The target was N-formylglutamate amidohydrolase from Alphaproteobacteria, possibly just one domain of it.

Target sequence: MTRAVAVENAEGAGPFVFVCDHASNFFPPPYDTSLGITDADKIAHIAWDPGALGVARGLAKSLDAPLVHTTVSRLIIDCNREENRADLIPCLSETTRIAGNQNLSADEKAFRLDLAHRPFHDAIDKVISQRLDRGLPTAVVSIHSFTPVYKGVSRPWEIGLIYDRDRRLADPVLEALRAHGGLTVGDNEPYAPSDGVYYTIRRHGEDRKLPCLMIEIRNDEVKTPEEEMRWSGLLAPVLNAAAEGGLNA

Starting minibinder sequence: SDSEQMLRMYRAIWYALNGGDSKLAMRRARALLRFTASVRAAGDFDDLAELNSYERWAKMVLRELEAE

Computed backbone of the complex, before any changes:
Amino acid sequence: MTRAVAVENAEGAGPFVFVCDHASNFFPPPYDTSLGITDADKIAHIAWDPGALGVARGLAKSLDAPLVHTTVSRLIIDCNREENRADLIPCLSETTRIAGNQNLSADEKAFRLDLAHRPFHDAIDKVISQRLDRGLPTAVVSIHSFTPVYKGVSRPWEIGLIYDRDRRLADPVLEALRAHGGLTVGDNEPYAPSDGVYYTIRRHGEDRKLPCLMIEIRNDEVKTPEEEMRWSGLLAPVLNAAAEGGLNA
Amino acid sequence: SDSEQMLRMYRAIWYALNGGDSKLAMRRARALLRFTASVRAAGDFDDLAELNSYERWAKMVLRELEAE
């Protein structure tokens, strides 16, 4: 992969724009050797959100929506963090030290921002702005996955909905998922906006006054393409119904 | 130093890629390949893994863009 961001179905006419901040565990040279992490670390949940891109692609296809996603690991630079945060380029993820991220020069930090962070957010801005210029209804949904056990603590939710002040999607989606049965649905779990992991949706959804939602699926629920399709198949009608209820106004 | 020059050339390729200028990216990738070949032939380098990493990157860029 020679570009740090990808845009799929850019002309999609459906009411959603899907984003996937942690879509890839690709480490382009020289980051494939310079970060001081093992091959096991590169495929672990600290490097990316396993299964999230597959679910996002299924949703984008089903709902005829654009999808904007990263193509390099969050361990190089986390696109779901503000530029001034200490964990923008993490030196520690869960219990794993990322030695190659310690004591970075200002030039290297600037380069990593230009490598992935700025292109990702510029692509999202462009897709959204083009849709608004065309008068298309636009809701922004991010797709993430999370580990079942984090720092020794079990996480019982198969899926969590993360939202702040804009509840136009969160409320009907929570209601529909809870009515589905057989799911433990997180309401600002496993994460909340106050945890500092809500940058992309705040920037492109909340701050633009667009309907928005961050979705977290437990990664043991999305280990195969079939499981990814099952989740996109479950979520697509739920999201579509929520959009029809809130976006027609 | 040769290491500093390779890093500058490497970064220049990324800027061309992100700017959508495939011709410039290919031109810069070929220049980096020539430079790494020169460094390798001279035998005066401190970090073989670094040299190999830049060479591998430049080849990957050319391979992907030439296939387009």
């Amino acid at each position: 992969m020679t570009r740090a961001v990808a845009v799929e179905n850019a002309e999609g006419a459906g009411p959603f724009v899907f984003v996937c901040d942690h879509a890839s565990n690709f480490f382009p040279p020289p980051y494939d050797t310079s970060l001081g992490i093992t091959d096991a670390d590169k495929i672990a949940h600290i490097a990316w959100d396993p299964g999230a891109l597959g679910v996002a692609r299924g949703l984008a296809k089903s709902l005829d929506a654009p999808l904007v996603h990263t193509t390099v690991s969050r361990l190089i630079i986390d696109c779901n963090r503000e530029e001034n945060r200490a964990d923008l380029i993490p030196c520690l993820s869960e219990t794993t030290r990322i030695a190659g991220n310690q004591n970075l020069s200002a030039d290297e930090k600037a380069f990593r921002l230009d490598l992935a962070h700025r292109p990702f957010h510029d692509a999202i801005d462009k897709v959204i702005s083009q849709r608004l210029d065309r008068g298309l209804p636009t809701a922004v949904v991010s797709i993430h996955s999370f580990t079942p056990v984090y720092k020794g603590v079990s996480r019982p939710w198969e899926i969590g909905l993360i939202y702040d002040r804009d509840r136009r999607l969160a409320d009907p989606v929570l209601e529909a998922l809870r009515a589905h049965g057989g799911l433990t649905v997180g309401d600002n779990e496993p994460y909340a906006p106050s945890d500092g992991v809500y940058y992309t949706i705040r920037r492109h959804g909340e701050d633009r006054k667009l309907p928005c939602l961050m979705i977290e699926i437990r990664n043991d629920e999305v280990k195969t393409p079939e499981e990814e399709m099952r989740w996109s198949g479950l979520l697509a009608p739920v999201l579509n119904a929520a959009a029809e209820g809130g976006l027609n106004a | 130093s040769d290491s500093e020059q390779m890093l500058r050339m490497y970064r220049a390729i990324w800027y061309a890629l992100n700017g959508g200028d495939s011709k410039l990216a290919m031109r810069r990738a070929r220049a980096l390949l020539r430079f790494t070949a020169s460094v390798r032939a001279a035998g005066d380098f401190d970090d073989l893994a670094e040299l190999n990493s830049y060479e591998r990157w430049a080849k990957m860029v050319l391979r992907e863009l030439e296939a387009e």

All the structures and changes in binding described here were predicted by computation, and none was measured.

The first trial, W57F+V61T, was expected to help binding. Both positions lay on the binder's third helix. F57 rested against the target's P29 just as W57 had, which suggests that a smaller aromatic ring was enough to cover this proline. V61 had leaned on the target's T2, whereas T61 made no lasting contact. The contacts did not explain the gain, and neither mutation could be credited alone. Both were carried forward in the running best.

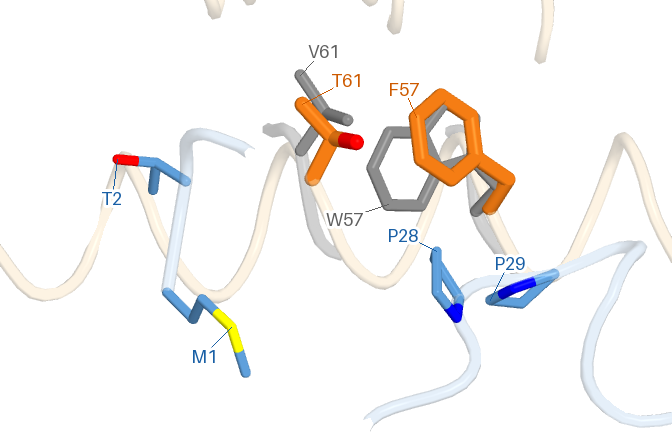
W57F+V61T near the target's M1, T2, P28 and P29, with old side chains in gray, new ones in orange and target residues in blue. These views use one predicted model apiece and draw its polar contacts as dashes; some don't hold up in repeat predictions, and the text doesn't count them.

Y15H, on the binder's first helix, was expected to hurt badly. Y15 had lain against the target's F111 and D114 and hydrogen-bonded to D114, and with histidine there the binder could no longer be placed reliably. Histidine is aromatic and can donate a hydrogen bond, but it is shorter and more polar than tyrosine. It probably could not both cover the phenylalanine and reach the aspartate, so Y15 stayed.

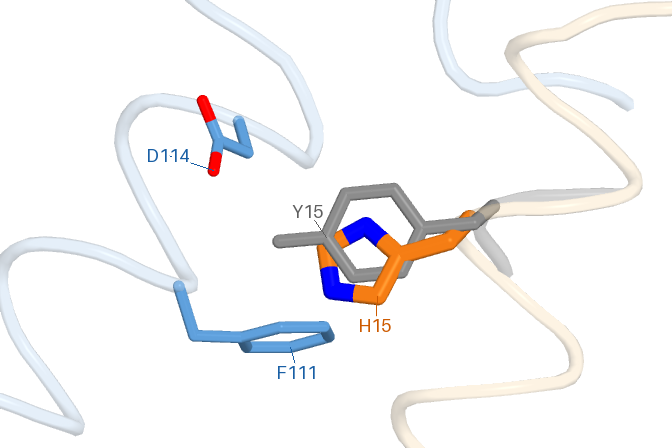
Y15H with the target's F111 and D114.

Further along the same helix, L17R was expected to hurt. The binder's L17 had sat against the target's T2, with a backbone hydrogen bond to R3, while R17 found no consistent partner. A long, positively charged side chain may have been a poor neighbour for a stretch of target that already carried an arginine. The mutation was dropped.

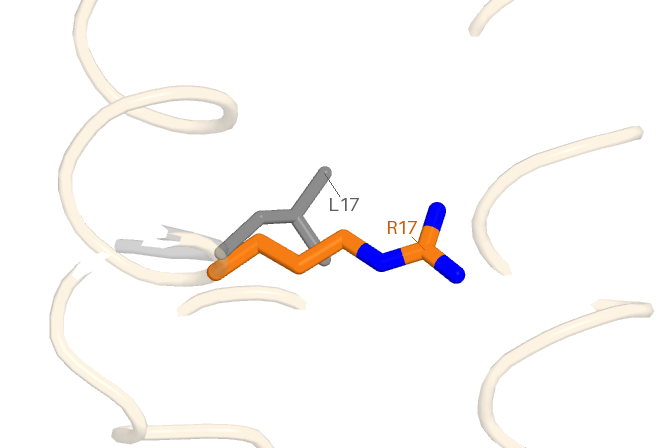
L17R, with the old binder laid onto the new pose and no target residue close enough to be drawn.

M60V, back on the third helix, was also expected to weaken binding. The binder's M60 had reached the target's F26 and P29, and the valine variant gave no trustworthy model of the complex. Valine is short and branches close to the backbone, so it may have fitted this helical position less comfortably than a flexible, unbranched side chain. The running best kept M60.

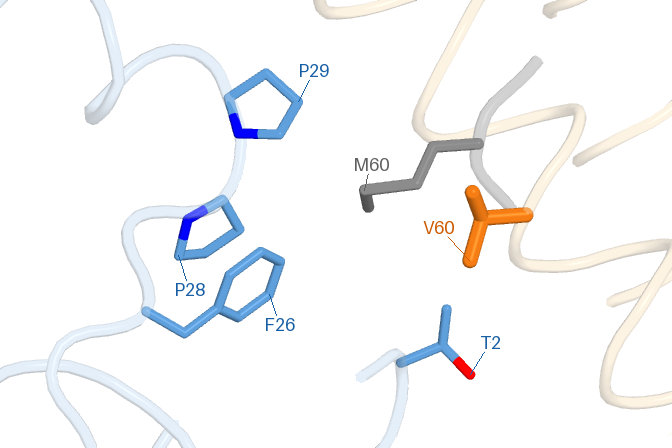
M60V with the target's T2, F26, P28 and P29.

The fifth trial was Y10N, on the first helix, and it was expected to help. The binder's Y10 had hydrogen-bonded to the backbone of the target's P29 while its ring touched P29, P30 and F111. N10 kept the hydrogen bond and gave up the rest. Around it, the binder's L7 now met P30, R11 gained a salt bridge to D107 and W14 reached A4, although L17 lost its backbone bond to R3 and S53 came away from P30. A compact amide may have let the first helix settle more favorably while preserving the useful polar contact. Y10N joined the running best.

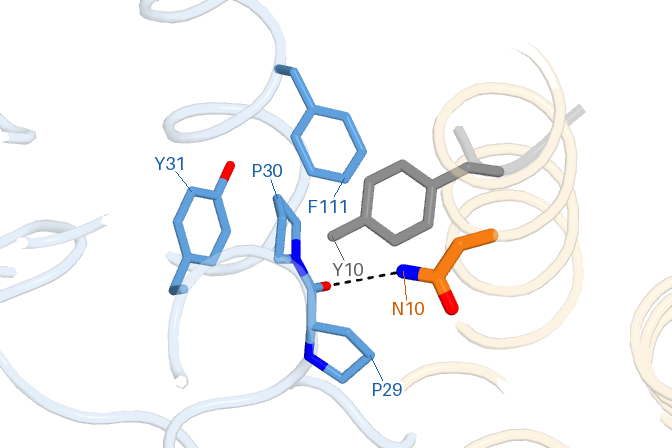
Y10N with the target's P29, P30, Y31 and F111.

R11K+E64K was expected to do serious harm. The binder's R11, on the first helix, had formed salt bridges with the target's D107 and E108 and lain along F111. E64, on the third helix, had no persistent contact in the running best at that point. The double mutant could not be positioned with any certainty. Lysine keeps the charge of arginine but lacks the broad, flat guanidinium group that suits neighbouring carboxylates and an aromatic ring. That made R11K a plausible cause, but the charge reversal at position 64 could also have contributed. Neither was kept.

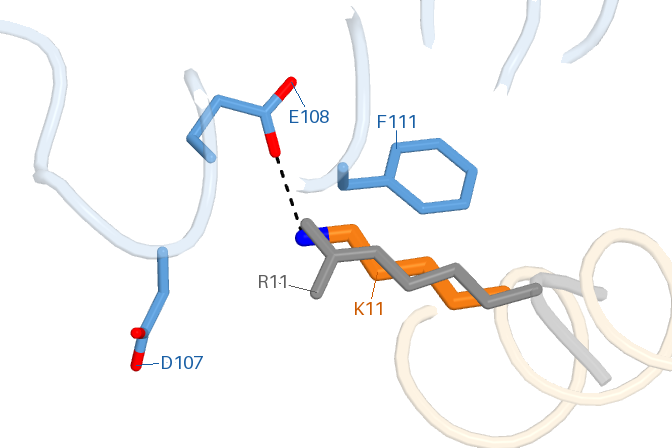
R11K with the target's D107, E108 and F111.

M60Q+E68Q was expected to make little difference. The binder's M60 had been touching the target's F26, and Q60 made no regular contact. At the binder's C-terminus, Q68 grazed T2 where E68 had been free, and elsewhere F57 lost touch with F26 and P28. These hydrophobic contacts therefore seemed dispensable. Glutamine resembles methionine in being long and unbranched near the backbone, which supported the idea that shape had been the trouble with valine. The running best was unchanged.

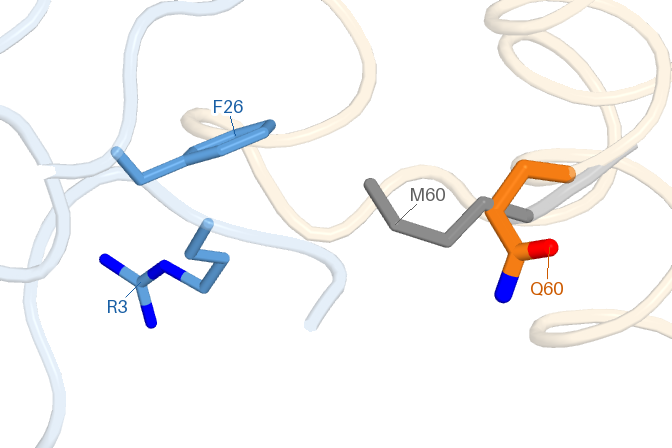
M60Q with the target's R3 and F26.

With R11V+F57Y, the change was expected to hurt severely. In the running best, the binder's R11 engaged the target's D107, E108 and F111, and F57 covered F26, P28 and P29. No dependable binding arrangement emerged for the variant. Valine could make neither salt bridge, and tyrosine brought a hydroxyl to a largely nonpolar patch. Either could have mattered, though both trials that replaced R11 had now gone badly. The pair was discarded.

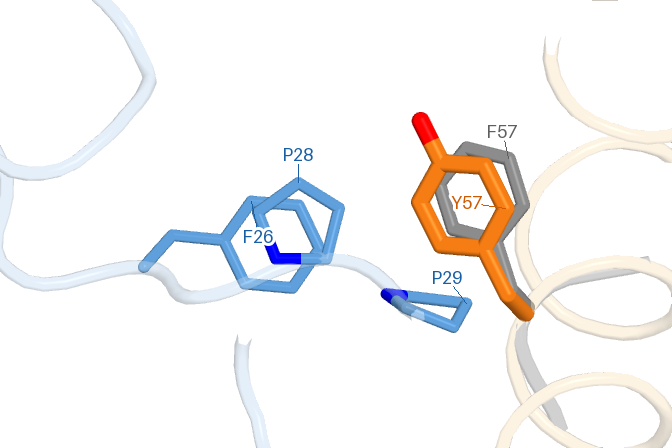
F57Y, with the variant laid onto the earlier design's pose beside the target's F26, P28 and P29.

The ninth trial combined G20K+A49L and was expected to hurt a great deal. The binder's G20, in the loop after the first helix, had no stable contact with the target, and A49, on the third helix, only brushed the target's T33. The variant's position on the target was uncertain, and so little had been there to lose that the contacts offered no explanation. Glycine may have allowed a turn that lysine could not easily adopt, or leucine may have been too large beside T33. Both mutations were left behind.

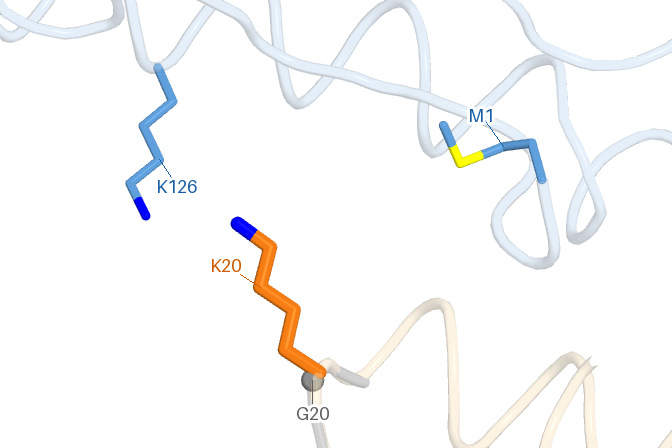
G20K with the target's M1 and K126.

A49V, tried alone, was expected to hurt. The binder's V49 skimmed the target's T33 much as alanine had, so the extra bulk bought nothing and the contacts again left the result unexplained. Alanine favors a helix more than valine does, and the earlier leucine variant was also consistent with a preference for a small residue here. A49 remained.

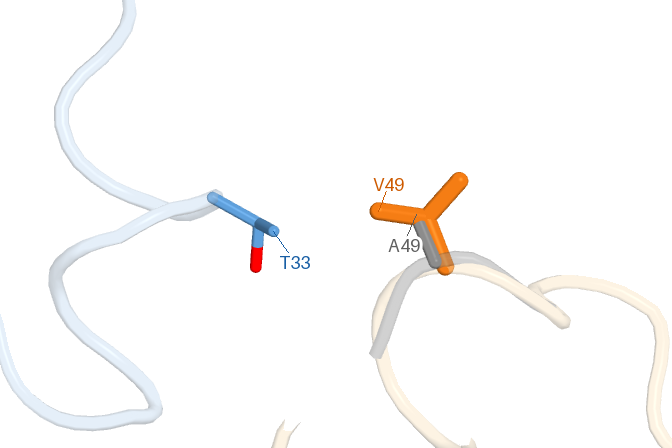
A49V with the target's T33.

L17N was expected to help. By this stage the binder's L17 made only glancing contact with the target's T2 and R3. N17 hydrogen-bonded to the backbone of T2 and both lay against and hydrogen-bonded to R3, while its neighbour N18 gained a bond to the backbone of A4. The target's N-terminal segment offered exposed polar groups, and a short, neutral amide apparently paired with them in a way that arginine had not. This became the running best.

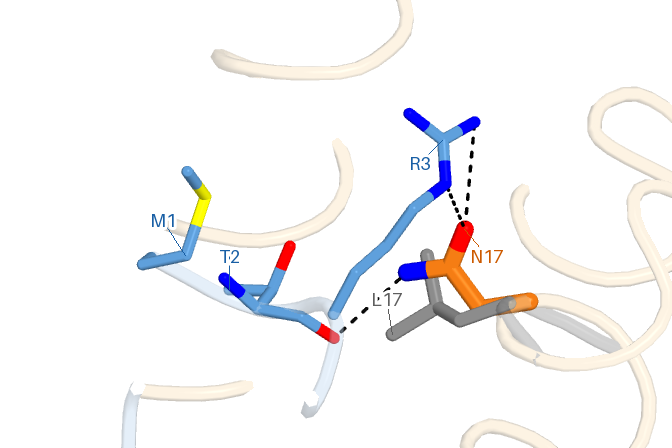
L17N with the target's M1, T2 and R3.

Next came N18L+D47N+M60Q, which was expected to improve binding further. At the end of the binder's first helix, N18 had hydrogen-bonded to the backbone of the target's A4 and L115, and L18 exchanged those bonds for a nonpolar contact with P119. Loop position 47 stayed clear of the target as either residue. M60 had been resting on T2, whereas Q60 just reached M1. The binder's W14 also lost A4, and N17 lost its contacts with R3.

Leucine against proline was an appealing explanation, since exposed hydrogen bonds must compete with water and M60Q had seemed neutral earlier. However, D47N also removed a negative charge, and no variant separated the effects. All three were carried forward.

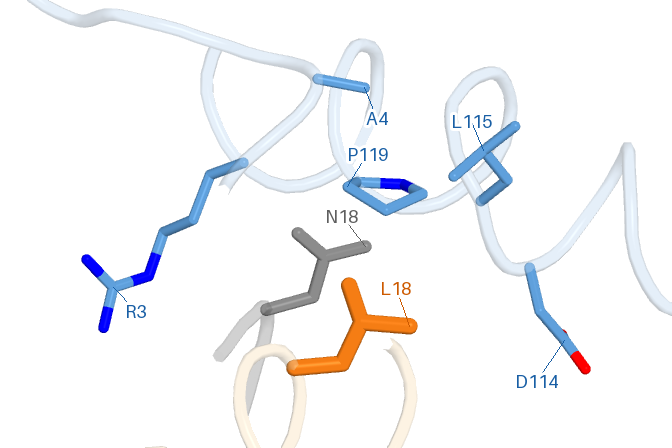
N18L with the target's R3, A4, D114, L115 and P119.

E64D was expected neither to help nor to hurt. In the running best, the binder's E64 now lay against the target's M1 and T2 and hydrogen-bonded to the backbone of each. The shorter D64 kept only the bond to M1, but W14 regained A4 and F57 regained F26 and P28. The losses and gains may have offset each other, and either acid appeared acceptable. E64 was retained.

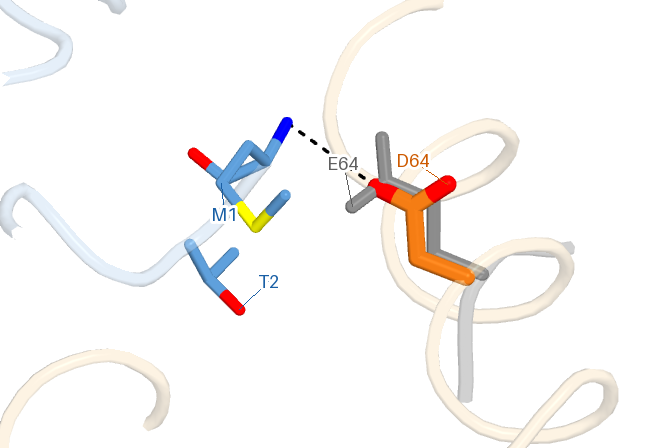
E64D with the target's M1 and T2.

N17L restored the original leucine and was expected to leave binding about the same. The binder's N17 had hydrogen-bonded to the backbone of the target's T2, and L17 rested against T2 instead. F57 also reached T2, while T61 lost it and E64 lost its bond to the M1 backbone. Asparagine's earlier advantage thus seemed to depend on its surroundings, perhaps on the R3 contacts that had since disappeared. The running best kept N17.

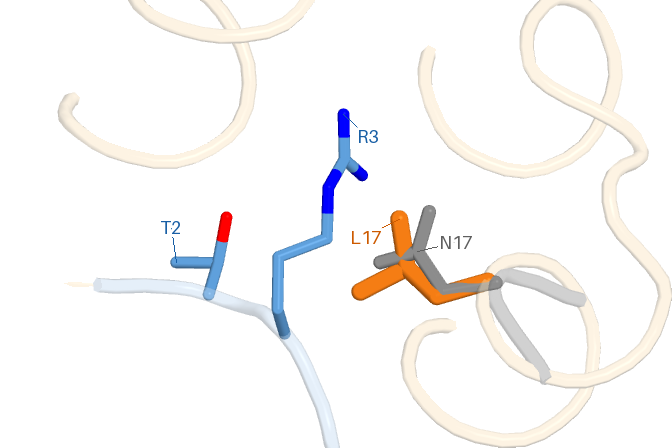
N17L with the target's T2 and R3.

N10W+N17V was expected to hurt. The binder's W10 spread across the target's P28, P29, P30, Y31 and F111 but lacked the hydrogen bond that N10 had made to the P29 backbone. V17 likewise gave up the bond to the T2 backbone and scarcely met that residue. W14 traded P28 for A4, T61 gained a hydrogen bond to T2, and E64 no longer lay against T2. The broad contact of the tryptophan did not rescue the design, in keeping with the earlier preference for asparagine over tyrosine, although valine may have shared the blame. Neither mutation was adopted.

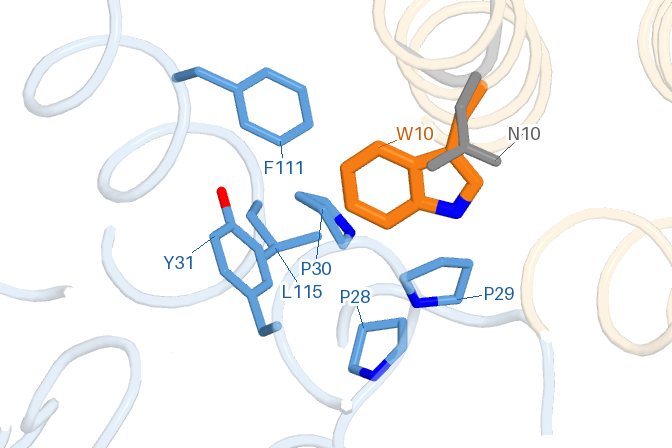
N10W with the target's P28, P29, P30, Y31, F111 and L115.

N10R+Y15R was expected to hurt heavily. It replaced both the binder's amide bonded to the target's P29 backbone and the tyrosine that engaged F111 and D114, and the resulting complex could not be modelled convincingly. Arginine might in principle have paired with D114, but it offered no phenol ring for F111, and the two new charges flanked the existing R11. The result matched the sensitivity seen with Y15H, without isolating either change. Both were rejected.

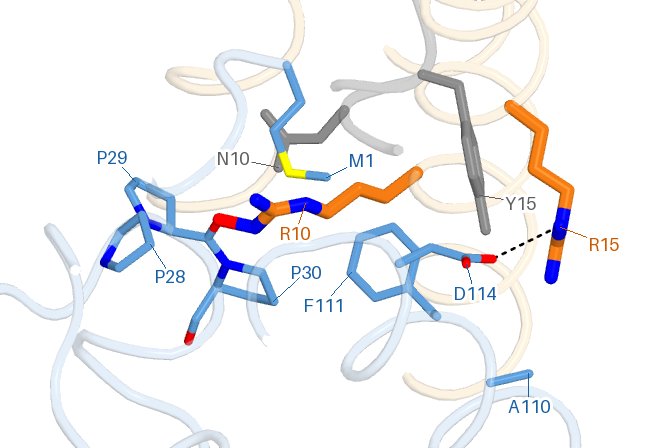
N10R+Y15R with the target's M1, P28, P29, P30, A110, F111 and D114.

The best design overall was the one from the twelfth trial, carrying Y10N+L17N+N18L+D47N+W57F+M60Q+V61T. It was expected to bind far better than the starting design, and its interface was predicted with confidence.

Final minibinder sequence: SDSEQMLRMNRAIWYANLGGDSKLAMRRARALLRFTASVRAAGDFDNLAELNSYERFAKQTLRELEAE

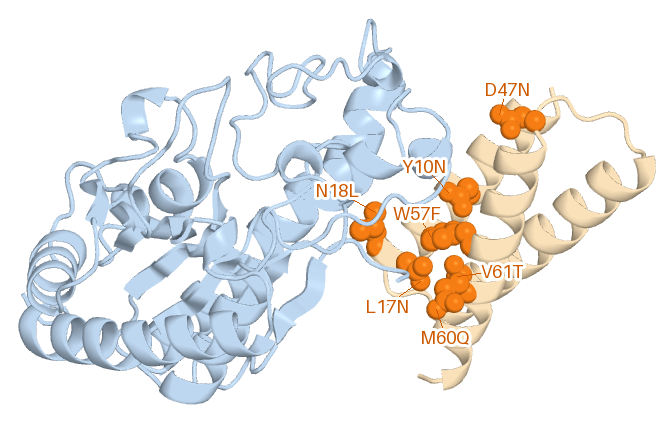
The whole final complex, with the target in pale blue, the binder in pale orange and the side chains that differ from the start as orange spheres.

The predictions favored a binder whose first helix gripped the target around F111. That called for arginine at binder position 11 to pair with D107 and E108, and tyrosine at 15 to cover F111 and bond to D114. The binder's W14, never varied, spanned the target's T2, R3, P28, F111 and L115. At position 10, a small amide bonded to the P29 backbone was preferred to a large ring. Position 17 accepted asparagine or leucine beside T2, and leucine at 18, against P119, belonged to a favorable combination.

On the other side of the site, the target's P29 and P30 were covered by the binder's L7, Y54 and F57, while S53 hydrogen-bonded to D32. The target's N-terminus was met by T61, by either acid at 64, and by E68, which formed a salt bridge with R3. The predictions argued against replacing the binder's Y15 or placing arginine at 17 or valine at 49 or 60. On the weaker evidence of combined mutations, they also favored leaving R11 and G20 alone and keeping long or bulky side chains out of positions 10 and 49.